The target is an SCP2 domain-containing protein from the bacterial family Micromonosporaceae, and the sequence here may be just one domain of it. The site of interest spans two helical stretches and the strand and loops between them, where hydrophobic side chains mix with threonines, arginines and lysines.

Target sequence: MATVDECRQALRDLAARLDGNADTVREHVGLDRTLACRITDLDAAFHGRLTDGQLTDLADGDDPKAKISLSTTSEDLLALVRGELDITRAVTSRRISIKANPFDLLKLRKLLGTS

The starting design is a helical minibinder of 88 residues: SNIDYVELVWDALAGPYKEFEAKAKGKKPSKETDRLIRILLRKVRRIARRLFRGMKDDQGGTDKQVEEVTAFWVELVRLMGEDYVAAQ

Predicted starting complex, target first:
């Protein structure tokens, strides 16, 4: 079980990594979506915006109107952000729950660096 | 429900996947289970491609993206099938 602060820092680290890899992620042109992430074991949430392969406007709290929403445990969030948990396997094993269209889900997989 | 698109895809693929499980039940990894997986994936590819083509215009997708999303879901089902066989 990770802390709320650890989850927040993991998301900020992901945002920094995506920003540092802008050339690599340019092939995701046209994605502009609000994001929400609920951390089920901490009863906490974060929200932000995914645009042109970058994660911006990160803040605490839910966004019920987000176009992409994710529910996961704190440890699975860390694993997902670090590329240690493949999003495809996380969905099939029901470790995470995602509301997104199938095309956006593919883009999320590419952004999270799964192989 | 609130996970409309992902649940919709799973519902469309449930039939072929259950048929695969029934035929693969109790079998260790082998040439036969590889064949069962290939048959499953062919059915999944056909169903998924048709479904995503129907969604393409509503979701702002392209024909190239339809093929990429189809391949993604085929890979997803392959992992599930391989895990099922490995667990037997």

Every structure and binding outcome below comes from a prediction model, and none has been measured. Each mutant is made from the running best, which at first is the starting design, a binder the model cannot place on the target with confidence.

## Glu68 to phenylalanine

The first mutant puts phenylalanine in place of Glu68, in the binder's third helix. Without a dependable starting pose, the glutamate has no known partners. The mutation yields a binder predicted to grip the target less firmly than the running best. Its pose is uncertain too, so contacts cannot explain the cost of trading a charge for an aromatic ring.

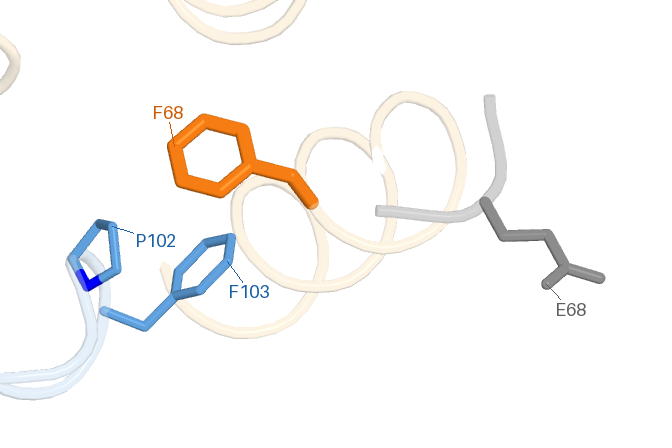
Phenylalanine in place of Glu68 near target Pro102 and Phe103, with the old binder laid onto the new pose, the old side chain gray, the new one orange and target residues blue. These views use one predicted model apiece and draw its polar contacts as dashes; the text counts only contacts that most of the models share.

## Glu75 to aspartate

Further along the third helix, aspartate goes in place of Glu75, whose partners are also unknown. Predicted affinity is about the same, and the starting design stays. Keeping the charge while shortening the side chain by one carbon leaves the pose unresolved.

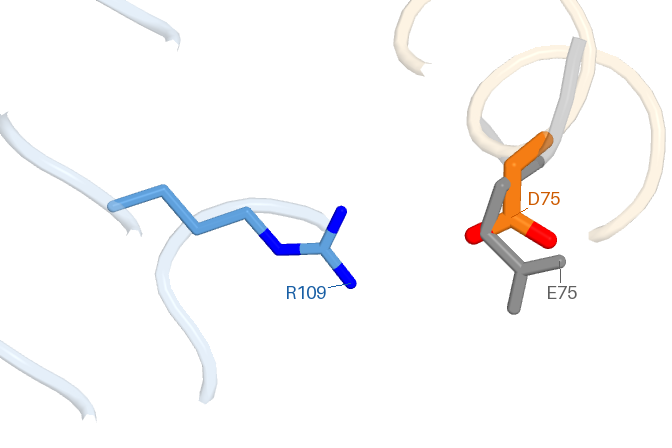
Aspartate in place of Glu75, with target Arg109.

## Glu68 to lysine

Lysine in place of Glu68 reverses the charge at this third-helix position. The modelled grip loosens, again with no reliable pose. Since phenylalanine and lysine both do worse, the negative charge may be what counts, which would suit a site rich in lysine and arginine.

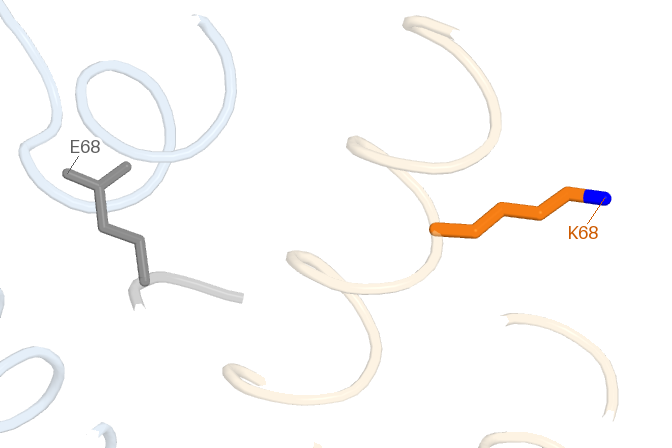
Lysine in place of Glu68, with the old binder laid onto the new pose and no target residue close enough to draw.

## Phe52 to aspartate

In the second helix, aspartate goes in place of Phe52, a ring with no assignable contacts. The prediction is reduced binding. Neither pose can be trusted, so it is only a guess that the binder needs hydrophobic bulk here.

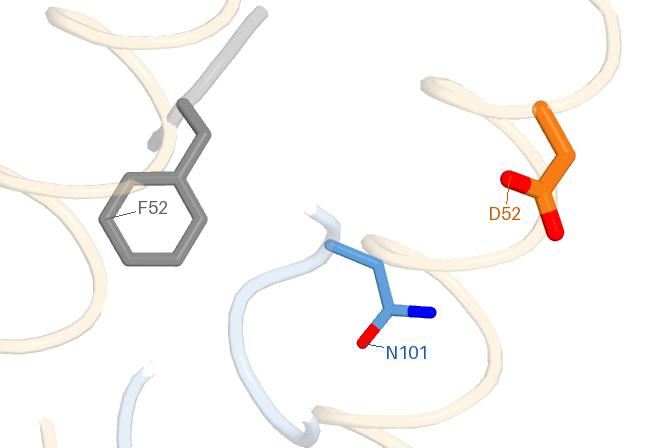
Aspartate in place of Phe52 near target Asn101, with the old binder laid onto the new pose.

## Val69 to alanine

Alanine in place of Val69 trims two methyl groups from the third helix. This variant is predicted to be about as effective a binder as the running best, and it is not kept. There is still no settled pose to interpret.

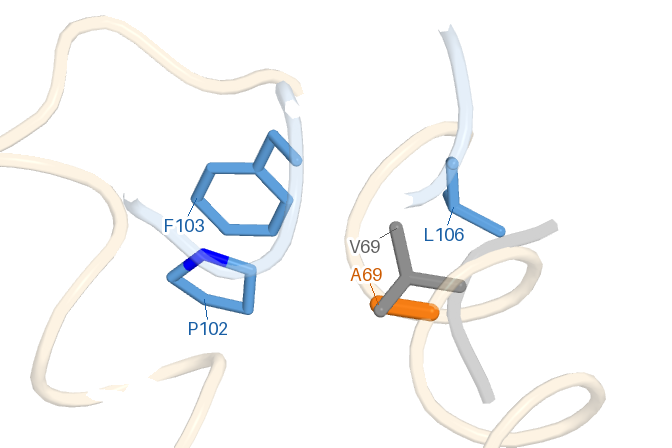
Alanine in place of Val69, with target Pro102, Phe103 and Leu106.

## Leu76 to valine

Next comes valine in place of Leu76, another third-helix residue without known partners. With this mutation, predicted binding improves greatly, and the mutant becomes the running best.

The binder now takes a well-defined pose, with Val76 resting against target Val91 and Thr92. Valine is shorter than leucine but still hydrophobic. A likely explanation is that it covers these small side chains while letting the helix lie close, where leucine holds it away.

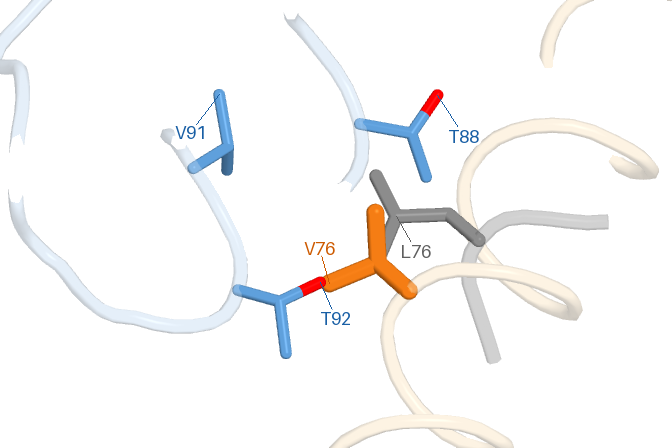
Valine in place of Leu76, with target Thr88, Val91 and Thr92.

## Val76 to tyrosine

Tyrosine goes in place of Val76, which sits on target Val91 and Thr92. The resulting binder is expected to grip far less firmly than the running best. The defined pose disappears, which fits the idea that this spot has too little room for either leucine or an aromatic ring.

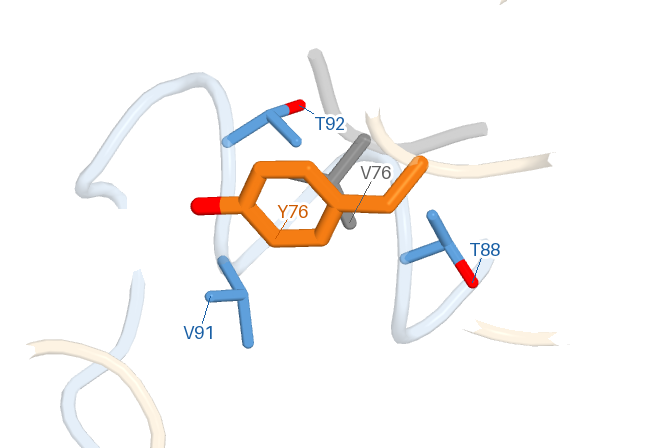
Tyrosine in place of Val76, with target Thr88, Val91 and Thr92.

## Phe52 to valine

This mutant has valine in place of Phe52, which now leans on target Pro102. Computed affinity worsens. The valine touches target Phe103 instead, and binder Tyr5 loses its contacts with target Ala100 and Asn101. Aromatic rings stack well on proline, and the results for both aspartate and valine suggest that this ring helps seat the binder.

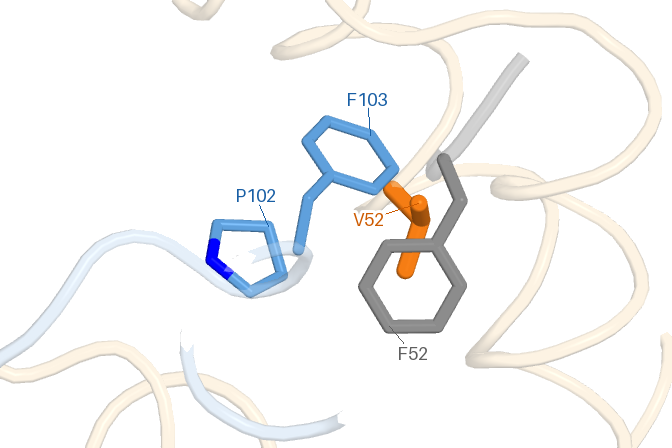
Valine in place of Phe52, with target Pro102 and Phe103.

## Asp4 and Asp83 to tryptophan

Tryptophan goes in place of both Asp4, a loop residue lying against target Lys99, and Asp83, which forms a salt bridge from the third helix to target Arg89. The predicted grip loosens sharply, and the model can no longer place the binder reliably. Replacing two acids beside positive residues with bulky rings probably spoils both charge pairing and fit, though neither mutation can be blamed alone.

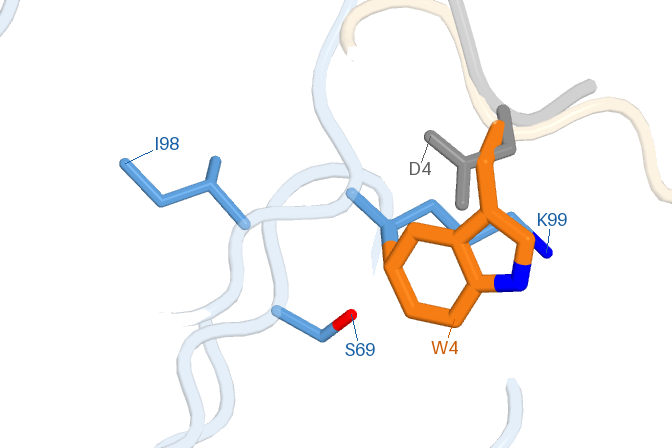
Tryptophan in place of Asp4, with target Ser69, Ile98 and Lys99.

## Trp10 to phenylalanine, Val69 to alanine

Here phenylalanine in place of Trp10 accompanies alanine in place of Val69. The tryptophan, in the first helix, only grazes target Val91 and Arg94, while the valine contacts target Pro102 and Phe103. The model calls for enhanced binding, and both mutations carry forward.

Phe10 settles properly against target Val91 and Arg94, and Ala69 keeps only the Phe103 contact. Binder Phe52 also reaches target Phe103, and binder Phe72 gains target Leu106. Two smaller side chains may let the surfaces draw together. The alanine alone was neutral earlier, but in a design with no clear pose, so the credit cannot be divided.

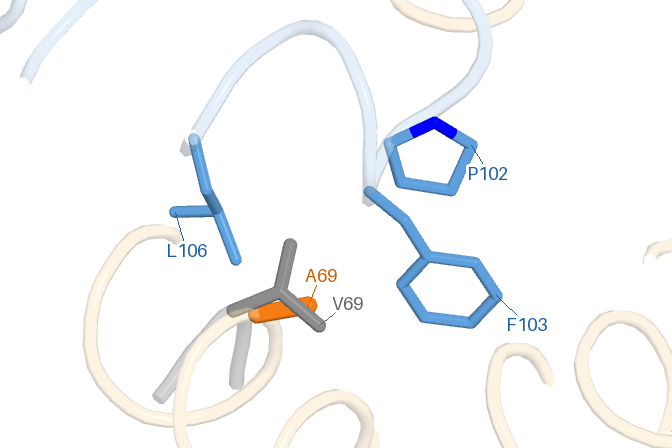
Alanine in place of Val69, with target Pro102, Phe103 and Leu106.

## Asn2 and Val66 to leucine

Leucine goes in place of both Asn2 and Val66. The loop asparagine hydrogen-bonds to the backbone of target Ala66, and the third-helix valine touches target Phe103. This variant is a far weaker predicted binder than the running best, with no dependable pose. A leucine side chain cannot make that hydrogen bond, and the second leucine may crowd Phe103. Either change could be responsible.

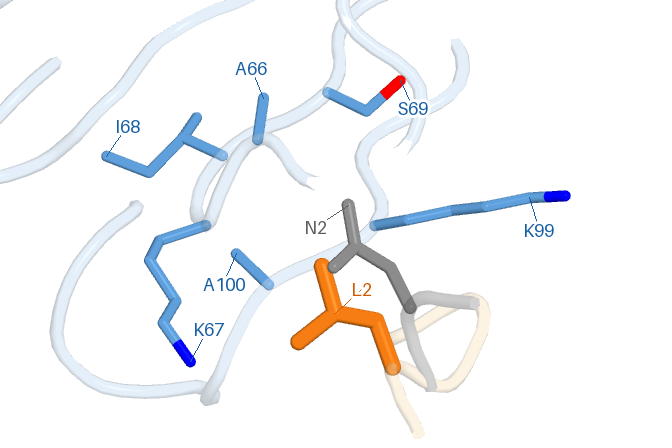
Leucine in place of Asn2, with target Ala66, Lys67, Ile68, Ser69, Lys99 and Ala100.

## Asp4 to methionine

Methionine in place of Asp4 changes only the loop residue that lies against target Lys99. With it, modelled binding weakens. Met4 merely brushes target Ile98 and Lys99, and binder Phe52 parts from target Phe103. A small acid seems a better neighbor for this lysine than a hydrophobic chain, in keeping with the double tryptophan mutant.

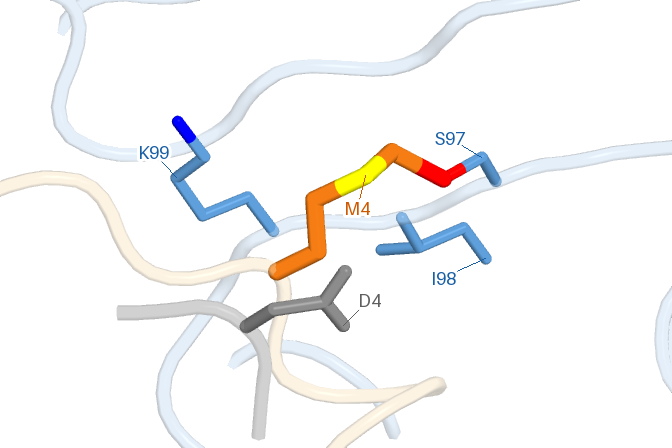
Methionine in place of Asp4, with target Ser97, Ile98 and Lys99.

## Gln65 to methionine

In the third helix, methionine goes in place of Gln65, which rests on target Phe103. This yields a binder whose predicted grip is much less firm, and whose pose becomes uncertain. Methionine usually suits an aromatic neighbor, so the contacts do not explain the loss.

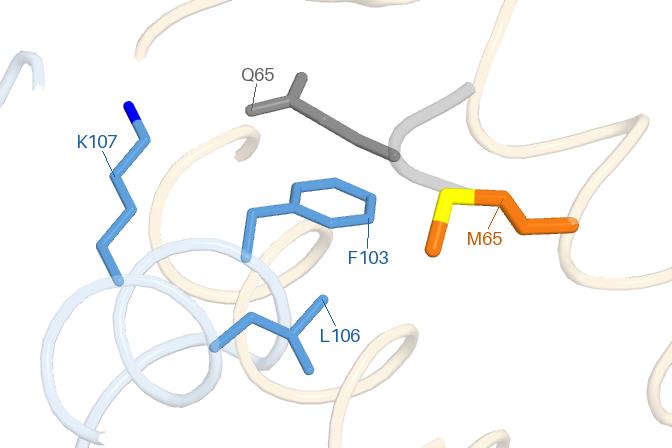
Methionine in place of Gln65, laid onto the earlier design's pose, with target Phe103, Leu106 and Lys107.

## Val76 to alanine

Alanine goes in place of Val76, whose partner in the running best is target Thr92. Predicted affinity drops. Ala76 makes only glancing contact with target Thr88 and Thr92. The position appears to have a narrow size window, with leucine and tyrosine too large and alanine too small to fill the space.

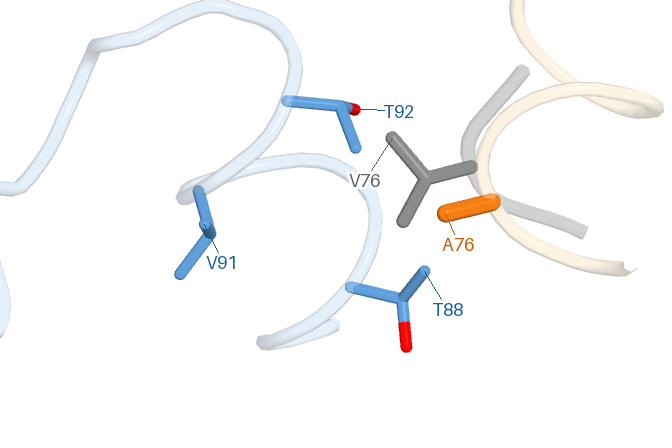
Alanine in place of Val76, with target Thr88, Val91 and Thr92.

## Tyr17 to phenylalanine, Met80 to lysine

This mutant has phenylalanine in place of Tyr17, a first-helix residue with no lasting target contact, and lysine in place of Met80, which meets target Thr92 from the third helix. The computed grip neither tightens nor loosens appreciably, so the pair is not kept. Phe17 also stays off the target, while Lys80 preserves the Thr92 contact, probably because its hydrocarbon stem can stand in for methionine.

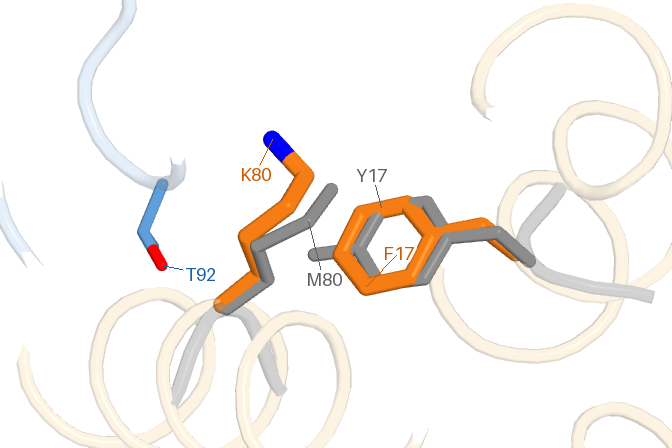
Lysine in place of Met80 and phenylalanine in place of Tyr17, with target Thr92.

## Lys56 to phenylalanine

Phenylalanine goes in place of Lys56, a second-helix residue that just skims target Phe103. The prediction is greatly reduced binding. The new ring does press on Phe103, but binder Val66 loses its own contact with that residue. The ring may be competing for occupied space, gaining one contact by disturbing the fit around it.

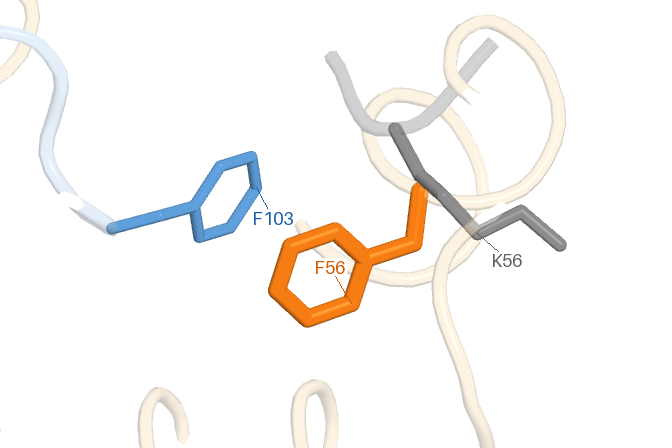
Phenylalanine in place of Lys56, with target Phe103.

## Gln59 to leucine

About a turn along the second helix, leucine goes in place of Gln59, which lies against target Phe103. This variant is predicted to be a much stronger binder, and it becomes the running best.

Leu59 contacts both Asn101 and Phe103 on the target, although binder Phe52 gives up its Phe103 contact. Leucine is close to glutamine in size, so it plausibly offers the ring a nonpolar surface without crowding it, and avoids the cost of burying an amide.

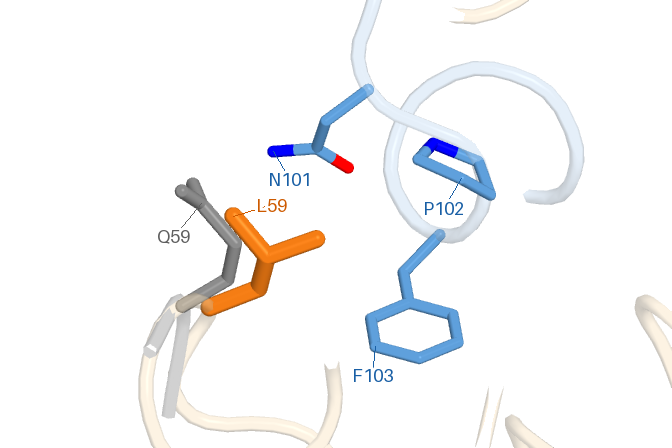
Leucine in place of Gln59, with target Asn101, Pro102 and Phe103.

## Tyr5 to leucine

In the first helix, leucine goes in place of Tyr5, which covers target Asn101 and Pro102. With this mutation, predicted binding weakens.

Leu5 touches target Pro102 and Leu105 and forms a backbone-to-backbone hydrogen bond with target Ile98. Binder Asp4 gains a hydrogen bond to target Ser97, and binder Val6 meets target Val91 and Ile98. However, Asp4 leaves target Lys99, binder Phe10 leaves target Val91, and the salt bridge from binder Glu68 to target Lys110 breaks. The binder seems to shift toward the target's strand, making new contacts worth less than those it surrenders.

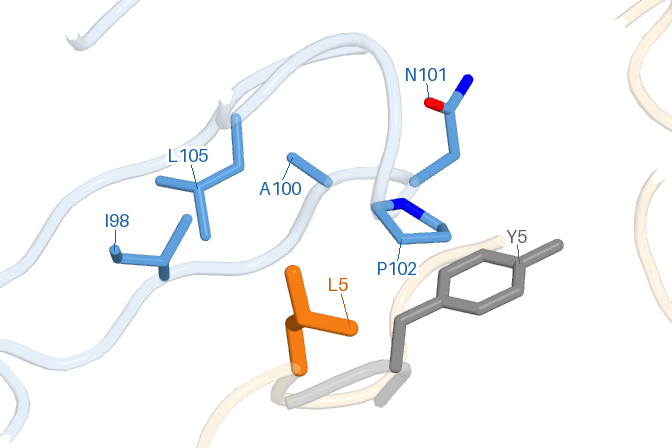
Leucine in place of Tyr5, with target Ile98, Ala100, Asn101, Pro102 and Leu105.

## Phe72 to tyrosine

Tyrosine in place of Phe72 adds a hydroxyl to a third-helix ring nestled among target Ile87, Thr88, Val91, Leu105, Leu106 and Arg109. The resulting binder is predicted to grip far less firmly than the running best.

Tyr72 hydrogen-bonds to target Thr88 but loses Ile87 and Val91. Binder Phe52, Leu59 and Trp73 pick up contacts, while binder Met55 leaves target Pro102, binder Val66 leaves target Phe103, and the Glu68 salt bridge is lost. The largely hydrophobic pocket probably cannot accommodate the hydroxyl without displacing the ring and its neighbors.

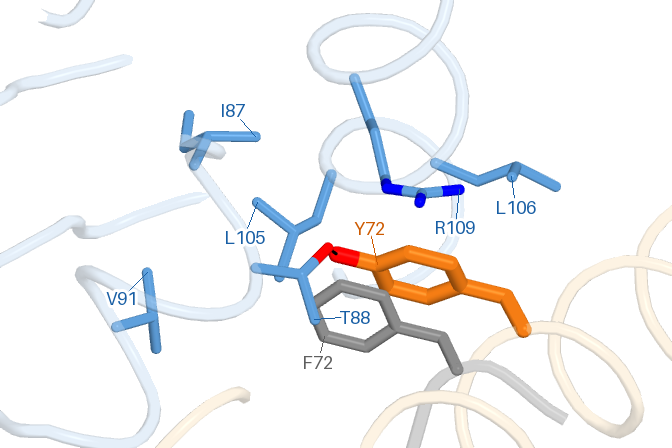
Tyrosine in place of Phe72, with target Ile87, Thr88, Val91, Leu105, Leu106 and Arg109.

## What the target wants

The best design overall has phenylalanine in place of Trp10, leucine in place of Gln59, alanine in place of Val69 and valine in place of Leu76. It is predicted to bind far better than the start, through a confidently modelled interface.

Its sequence is: SNIDYVELVFDALAGPYKEFEAKAKGKKPSKETDRLIRILLRKVRRIARRLFRGMKDDLGGTDKQVEEATAFWVEVVRLMGEDYVAAQ

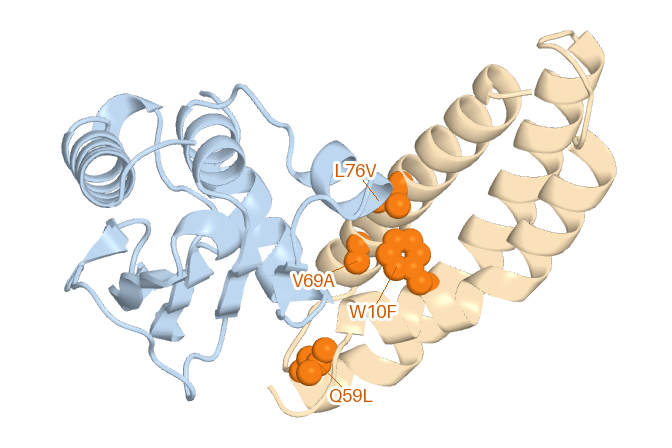
The final complex, with the target pale blue, the binder pale orange and the side chains that differ from the start as orange spheres.

The predictions favor a closely fitted hydrophobic face. At its center, binder Phe72 fills the pocket between the target's helices, and Val76 is sized to sit on target Thr92. Aromatic rings at binder positions 5 and 52 meet target Pro102, while binder Leu59, Gln65, Val66 and Ala69 surround target Phe103. Binder Phe10, favored together with Ala69, covers target Val91 and Arg94.

Around that face, the predictions favor acids beside the target's positive residues: binder Asp4 by Lys99, Glu68 by Lys110 and, less certainly because it was never changed alone, Asp83 by Arg89. They argue against removing those acids or the rings at 5 and 52, and against phenylalanine at 56, methionine at 65, a hydroxyl on the ring at 72, or going larger or smaller than valine at 76.